# Antibody Fv variants against a *Hyella patelloides* regulator

A glycine in a loop between helices, flanked by two leucines, marked the binding site on this putative transcriptional regulator from *Hyella patelloides*.

Target: MTRKFMNKRKELGLTQRQVAEAVGVTVQTVSNWETGLYNPKLTLEQVDKLCQVLQSDIKEVKEMFVS

Starting Fv: VH: QVQLQESGPGLVKPSETLSLTCTVSGGSITGRFDSWGWIRQPPGKGLEWIGSIFYTGITFYNPSLKSRVTISVDTSKNQFSLKMNSMTAADTAVYYCARLQPITPPGSGYEISRAVDYWGQGTLVTVSS VL: QSALTQPPSVSGAPGQRVAISCTGSSANIGAGYPVHWYQQLPRTAPKLLIYGGNRRRSGVPDRFSGSQSGTSASLVITGLQPEDEADYFCQSQDGSLGAAVFGTGTKVTVL

Predicted starting complex, target first:
Amino acid sequence: MTRKFMNKRKELGLTQRQVAEAVGVTVQTVSNWETGLYNPKLTLEQVDKLCQVLQSDIKEVKEMFVS
Amino acid sequence: QVQLQESGPGLVKPSETLSLTCTVSGGSITGRFDSWGWIRQPPGKGLEWIGSIFYTGITFYNPSLKSRVTISVDTSKNQFSLKMNSMTAADTAVYYCARLQPITPPGSGYEISRAVDYWGQGTLVTVSS
Amino acid sequence: QSALTQPPSVSGAPGQRVAISCTGSSANIGAGYPVHWYQQLPRTAPKLLIYGGNRRRSGVPDRFSGSQSGTSASLVITGLQPEDEADYFCQSQDGSLGAAVFGTGTKVTVL
């Protein structure tokens, strides 16, 4: 089962490293988000960056991590 | 039809900052999936991706250039810009602005990579004393 | 690594077949990033020719074809024409660098 976050990253043509650098997390953290191992635990600034890099509002981003 | 046009000085002195602007016409810079980028080509040599930006302001940079590159967007002018600090003779190149689009992969085992579907005409920047 | 490797030049007579290799690594082509190809005519900007590994852009003749497997890709031109004389660049994304990466370029000469 592919997590919605992975599909969105791929739709935008982004590598895991590009997302990681935009948000200020490690590449392994982004990989763990995609496998469903972990959910994001982010500061408000990082949530803002995640929304910007995914070109999505916070409601859309929340839905990407519902498993 | 989207068109891209570079503007800026063609001559930069060593150690100074290059500043280029790309004006987008025939379409909006605020396209949801669009990435707006800068690519350079030294005379007689290959292409190097410098970096890209989403209209949201999020930037992506070539790691080899990141420390001296800033890309910005002005959605009200339908423009994006490049600043590159500490120019040297090695930075002499044709600089292209570009639109990068995500490409649907041929199958489930592939990632999505971006392709450049529109290029500006290019502007030669020479770094000379 | 910063670039995909291509032969510096290939040549053929009109009507012949030429192939251009594009060799990457496990971080780019080998990680499943599709390869795109650009044609650059003298003193012009590159233009997208093949995308997504094997798809031709609208208006590109079917004598151009692309393929990729493992860590490599190939552009094949059959029925070579004088107007095909140009530089050709492959391009992918590199997951390790988080960057777009271009090939070193191949000059195609029509004899």

All structures and outcomes reflect a prediction model's assessment of the interface, and none was measured. Numbering runs sequentially along each chain. The prefixes H: and L: mark the binder's heavy and light chains, and unprefixed residues belong to the target. Each mutant was built on and compared with the incumbent, the best design so far.

## H:G31L + L:L97I + L:G98R

H:Gly31 grazed Gln55, L:Leu97 grazed Arg17, and the L:Gly98 backbone hydrogen-bonded to Gln18. The mutant was inferior by the score and was discarded. No reliable pose emerged, though an arginine near Arg17 may have been repelled.

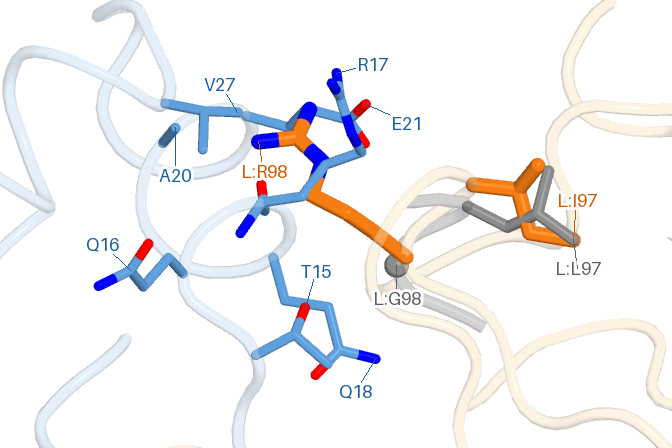
L:G98R and L:L97I overlaid on the earlier pose near Arg17 and Gln18, with old side chains gray, new ones orange and target residues blue. The close-ups each come from a single predicted structure, whose polar contacts are dashed; only those that persist from model to model count as bonds in the text.

## H:D34S + H:R114V

H:Asp34 lay at the edge of Gln55, while H:Arg114 in CDR-H3 hydrogen-bonded to the Leu12 backbone. Predicted binding was stronger, and this pair became the incumbent. H:Ser34 remained peripheral, H:Val114 packed against Gly13, and H:Phe54 gained Leu12 and Val53. A compact nonpolar side chain may have let the loop sit closer, although neither change was tested alone.

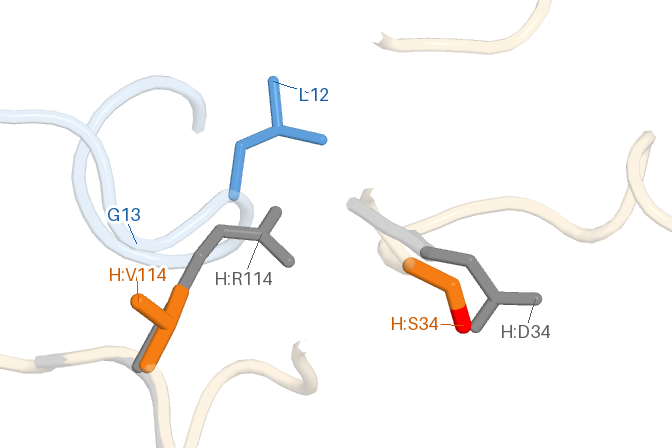
H:R114V and H:D34S with Leu12 and Gly13.

## H:T56S + L:Q93Y

H:Thr56 hydrogen-bonded to the Gln52 backbone and rested on Gln52 and Gln55. L:Gln93 hydrogen-bonded to Gln18 and the Gly13 backbone and touched Thr15. The changes were predicted to be very harmful and were dropped. The pose was uncertain; serine may have packed less well, or tyrosine crowded the loop.

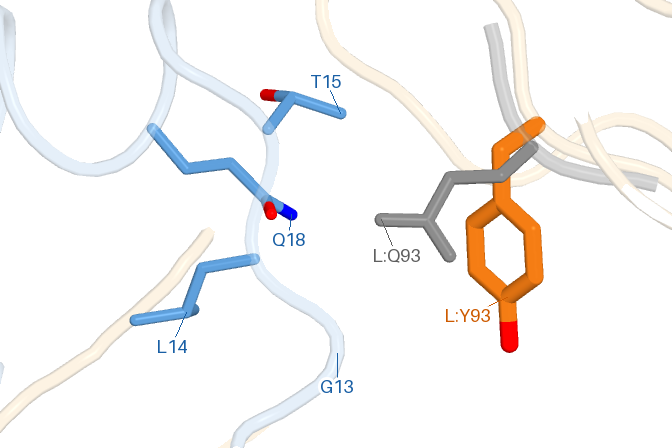
L:Q93Y overlaid on the earlier pose near Gly13, Thr15 and Gln18.

## H:T56I + H:F60Y + L:L97M

H:Thr56 held Gln52, H:Phe60 covered Leu14, Gln18 and Val53, and L:Leu97 skimmed Arg17. This combination was computed to be strongly unfavorable, so the incumbent stood. No dependable pose was found. Removing the threonine hydroxyl, or adding one over a largely nonpolar patch, could have been costly.

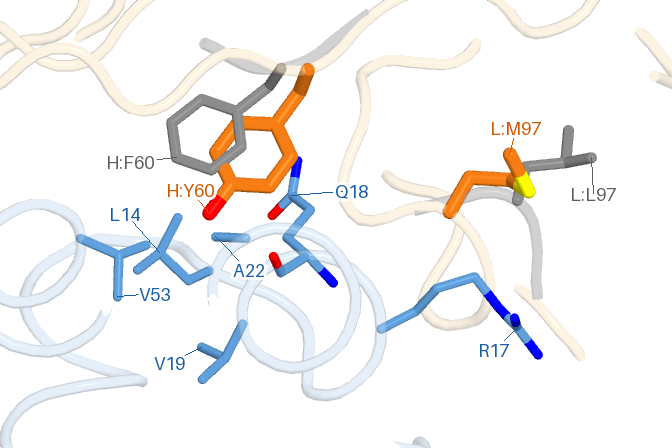
H:F60Y and L:L97M overlaid on the earlier pose near Leu14, Arg17, Gln18 and Val53.

## H:L100R + L:Q93T

H:Leu100 had no steady target contact, whereas L:Gln93 engaged Gly13, Thr15 and Gln18. Superior by the score, the mutant replaced the incumbent. In a shifted pose, H:Arg100 hydrogen-bonded to the Leu12 backbone, and L:Thr93 packed on Gly13 while keeping the bond to its backbone. H:Phe33 moved from Glu11 to Gln55 and Ser56. Together, the changes probably suited the loop's exposed main chain.

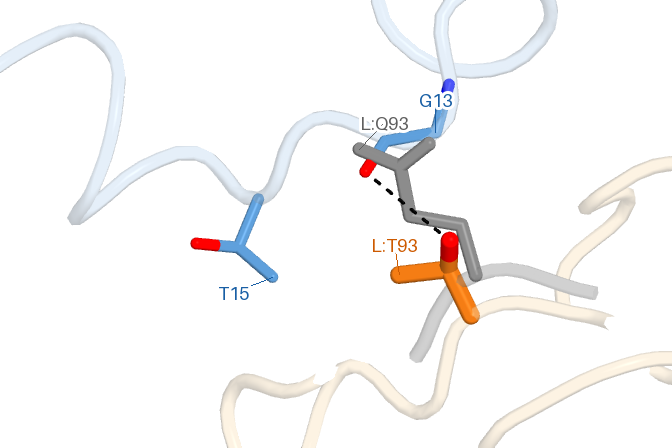
L:Q93T with Gly13 and Thr15, the old binder overlaid on the new pose.

## H:S35G + H:F54D

H:Ser35 brushed Gln55, and H:Phe54 in CDR-H2 lay across Gln52, Val53 and Gln55. Predicted binding was much weaker, and neither change was kept. H:Gly35 lost contact and H:Asp54 scarcely reached Gln52. A short carboxylate was presumably a poor substitute for a ring covering Val53.

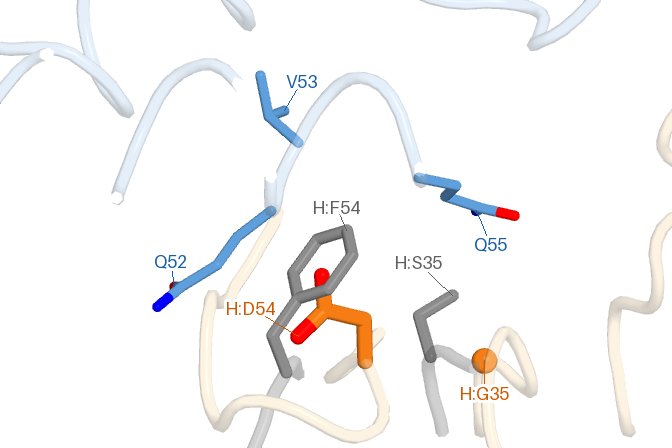
H:F54D and H:S35G with Gln52, Val53 and Gln55.

## H:F54D + H:E111G + L:Y33R

H:Phe54 covered the same patch, and H:Glu111 lay against the like-charged Glu11. L:Tyr33 packed on Lys10, Gly13 and Leu14 and hydrogen-bonded to Arg9 and the Leu14 backbone. The mutant proved far inferior by the score and was rejected. It had no credible pose, plausibly because two rings were lost and a positive charge was introduced near Arg9 and Lys10.

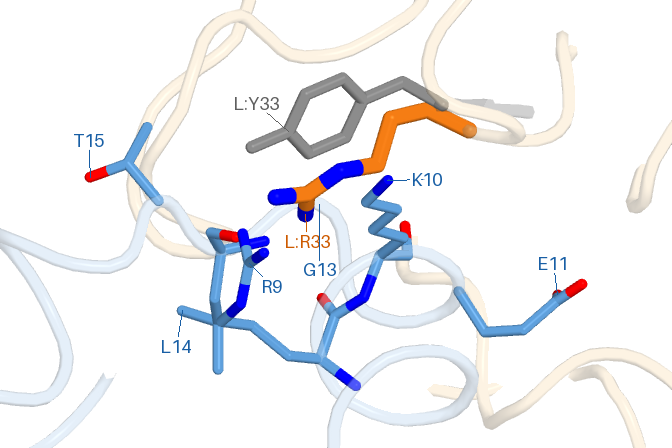
L:Y33R overlaid on the earlier pose near Arg9, Lys10, Gly13 and Leu14.

## H:R32L + L:A31K + L:G32H

H:Arg32 packed on Asp57, the L:Ala31 backbone hydrogen-bonded to Lys10, and L:Gly32 grazed that lysine. These changes were computed to be highly unfavorable and were set aside. The pose shifted, both new light-chain residues lost contact, and H:Leu32 only skimmed Gln55. Charge may have mattered, since a cation was removed near Asp57 and another added near Lys10.

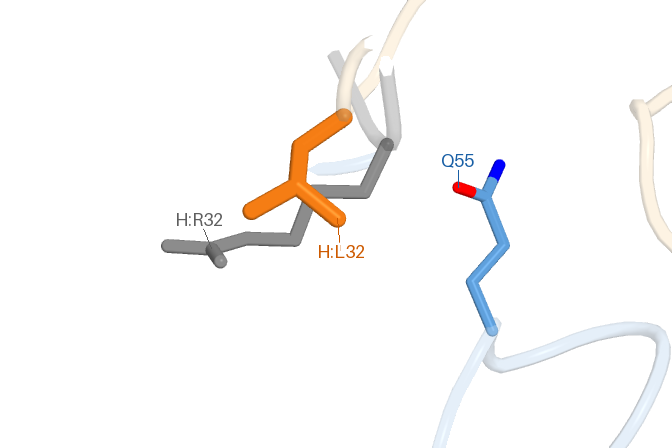
H:R32L with Gln55, the old binder overlaid on the new pose.

## H:F33S + H:F60N + H:P106S

H:Phe33 packed on Gln55 and Ser56, with a backbone hydrogen bond to the former. H:Phe60 covered Leu14, Gln18, Ala22 and Val53, and H:Pro106 brushed Glu60. Predicted binding was far weaker, leaving the incumbent in place. No pose was trustworthy, but exchanging two rings for small polar groups likely sacrificed packing.

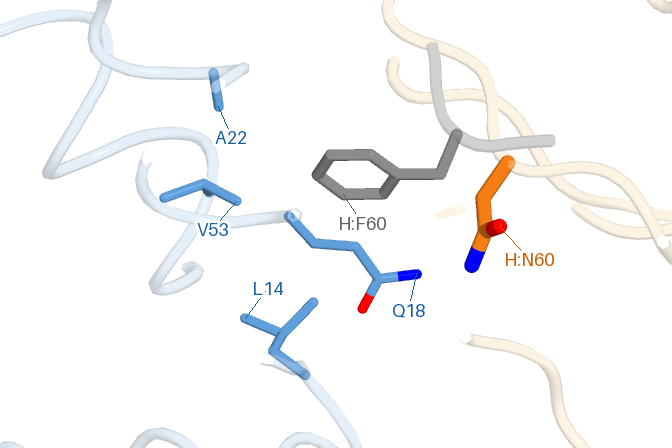
H:F60N with Leu14, Gln18, Ala22 and Val53.

## H:P102I

H:Pro102 in CDR-H3 made only marginal contact with Gln55. The change was predicted to be helpful and was carried forward. H:Ile102 packed on both Leu12 and Gln55, suggesting that its branched side chain filled space that proline could not reach. Salt bridges also formed from H:Arg32 to Glu60 and from framework H:Lys66 to Glu21, while H:Phe33 lost packing.

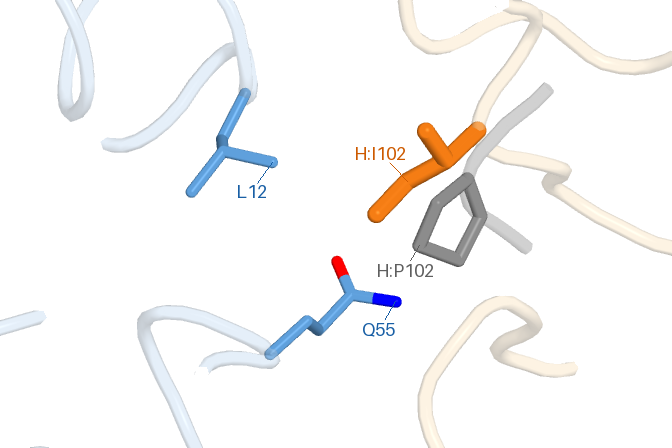
H:P102I with Leu12 and Gln55.

## H:F54T + H:I58Y + L:P34W

H:Phe54 rested on Val53 and Gln55, H:Ile58 on Lys49 and Gln52, and L:Pro34 on Glu11. The set was predicted to be markedly harmful and was not retained. H:Tyr58 made several contacts, including a hydrogen bond to the Ala22 backbone, but H:Thr54 lost Val53 and L:Trp34 hardly met Glu11. The gains apparently did not offset these losses and that of the H:Arg32 salt bridge to Asp57.

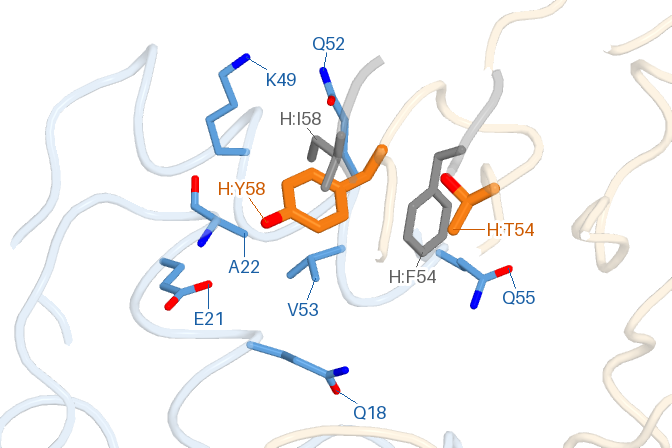
H:I58Y and H:F54T with Ala22, Lys49, Gln52, Val53 and Gln55.

## H:F60W + L:G98Q

H:Phe60 spanned Leu14, Gln18, Ala22 and Val53, while L:Gly98 grazed Thr15 and Gln18. The pair was computed to be unfavorable and was discarded. L:Gln98 hydrogen-bonded to Thr15 and packed on Thr15 and Arg17, but H:Trp60 lost Ala22 and Val53. The larger ring possibly fitted this patch less well.

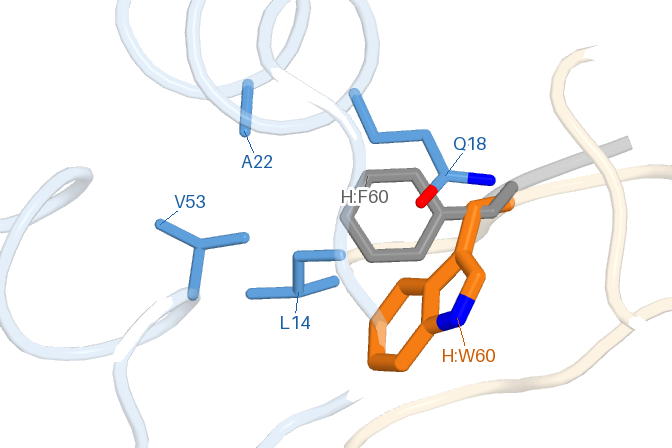
H:F60W with Leu14, Gln18, Ala22 and Val53.

## H:S113T + L:R55S + L:G98N

H:Ser113 skimmed Glu11, L:Arg55 had no steady contact, and L:Gly98 lay lightly against Thr15 and Gln18. Predicted binding was stronger, making this the new incumbent. H:Thr113 stayed marginal and L:Ser55 stayed clear of the target, whereas L:Asn98 hydrogen-bonded to Thr15 and packed on Arg17. The amide may have helped, but it was not isolated, and glutamine had made similar contacts in the preceding mutant.

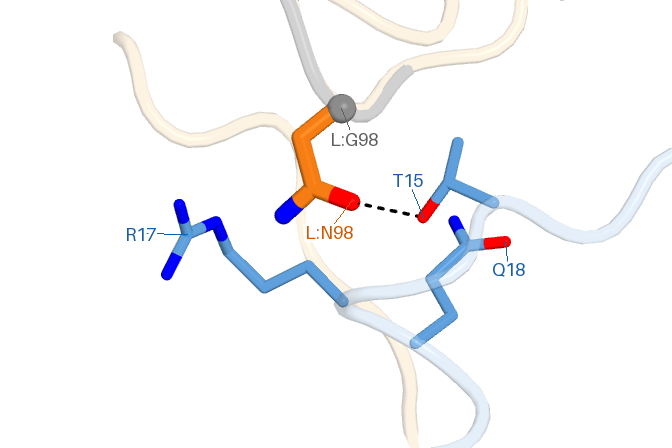
L:G98N with Thr15, Arg17 and Gln18.

## H:R100L + H:I112S

H:Arg100 now only brushed Leu12, while H:Ile112 packed on Lys8, Glu11 and Leu12. By the score the mutant was greatly inferior, and it was dropped. Its pose was unresolved. Because earlier incumbents had accommodated H:Leu100, lost isoleucine packing seemed the likelier cause.

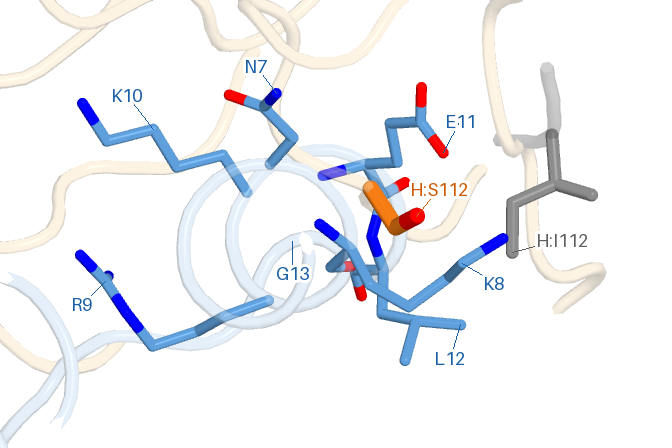
H:I112S overlaid on the earlier pose near Lys8, Glu11 and Leu12.

## L:G32D + L:Y33V + L:D94N

L:Gly32 grazed Lys10 and L:Asp94 grazed Thr15, while L:Tyr33 contacted Arg9, Lys10, Gly13 and Leu14. The changes were predicted to be severely harmful, and the incumbent remained. No convincing pose was obtained. Valine probably could replace neither the tyrosine's flat surface nor its hydrogen bonds.

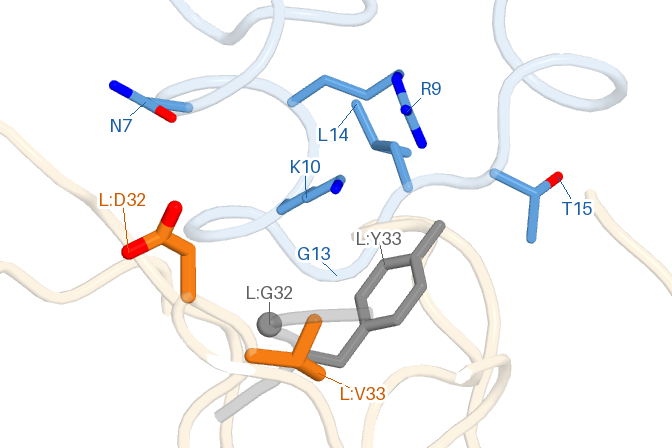
L:Y33V and L:G32D overlaid on the earlier pose near Arg9, Lys10, Gly13 and Leu14.

## H:E111R

H:Glu111 formed a salt bridge with Lys8 and a backbone hydrogen bond to Glu11, despite sharing that residue's charge. The reversal was computed to be strongly unfavorable and was rejected. H:Arg111 scarcely reached Glu11, and both the H:Tyr110 packing on Glu11 and the H:Lys66 salt bridge disappeared. Pairing with Lys8 apparently mattered more than relieving repulsion from Glu11.

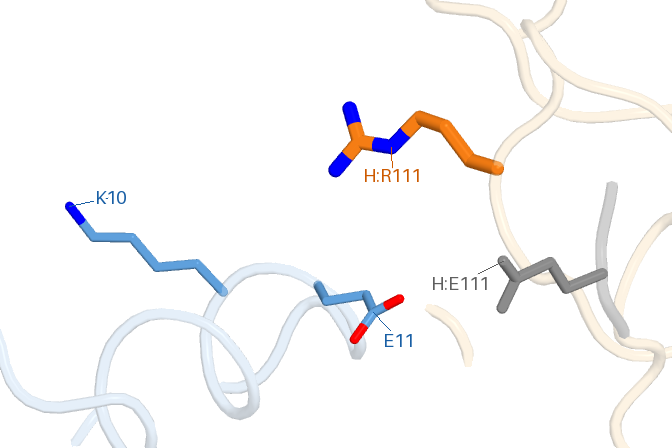
H:E111R with Lys10 and Glu11, the old binder overlaid on the new pose.

## Final design and target preferences

The best design carried H:D34S + H:L100R + H:P102I + H:S113T + H:R114V + L:R55S + L:Q93T + L:G98N. It was far superior to the start by the score, with a confidently predicted interface.

Final Fv: VH: QVQLQESGPGLVKPSETLSLTCTVSGGSITGRFSSWGWIRQPPGKGLEWIGSIFYTGITFYNPSLKSRVTISVDTSKNQFSLKMNSMTAADTAVYYCARRQIITPPGSGYEITVAVDYWGQGTLVTVSS VL: QSALTQPPSVSGAPGQRVAISCTGSSANIGAGYPVHWYQQLPRTAPKLLIYGGNSRRSGVPDRFSGSQSGTSASLVITGLQPEDEADYFCQSTDGSLNAAVFGTGTKVTVL

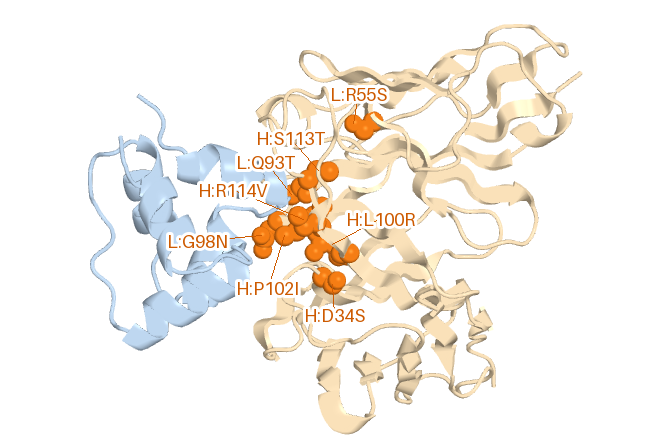
The final complex, with the target pale blue, the binder pale orange and side chains that differ from the start as orange spheres.

The predictions favored close packing around the Leu12–Gly13–Leu14 loop. Branched nonpolar residues (H:Ile102, H:Ile112 and H:Val114) surrounded Leu12, while L:Tyr33 and the compact L:Thr93 lay against Gly13 and hydrogen-bonded to the loop's backbone. Phenylalanines at H:54 and H:60 covered Val53 and its neighbors, with H:Ile58 alongside. At the rim, the preferred partners were H:Thr56 for Gln52, L:Asn98 for Thr15, H:Arg32 near Gln55 and Ser56, H:Lys66 for Glu21 and an acid at H:111 for Lys8.

The predictions argued against replacing H:Phe54, H:Phe60 or L:Tyr33, shrinking H:Ile112, or placing positive charge near Lys8, Arg9 and Lys10. Only H:P102I and H:E111R were tested singly, so the other preferences rest on combined changes and modelled contacts.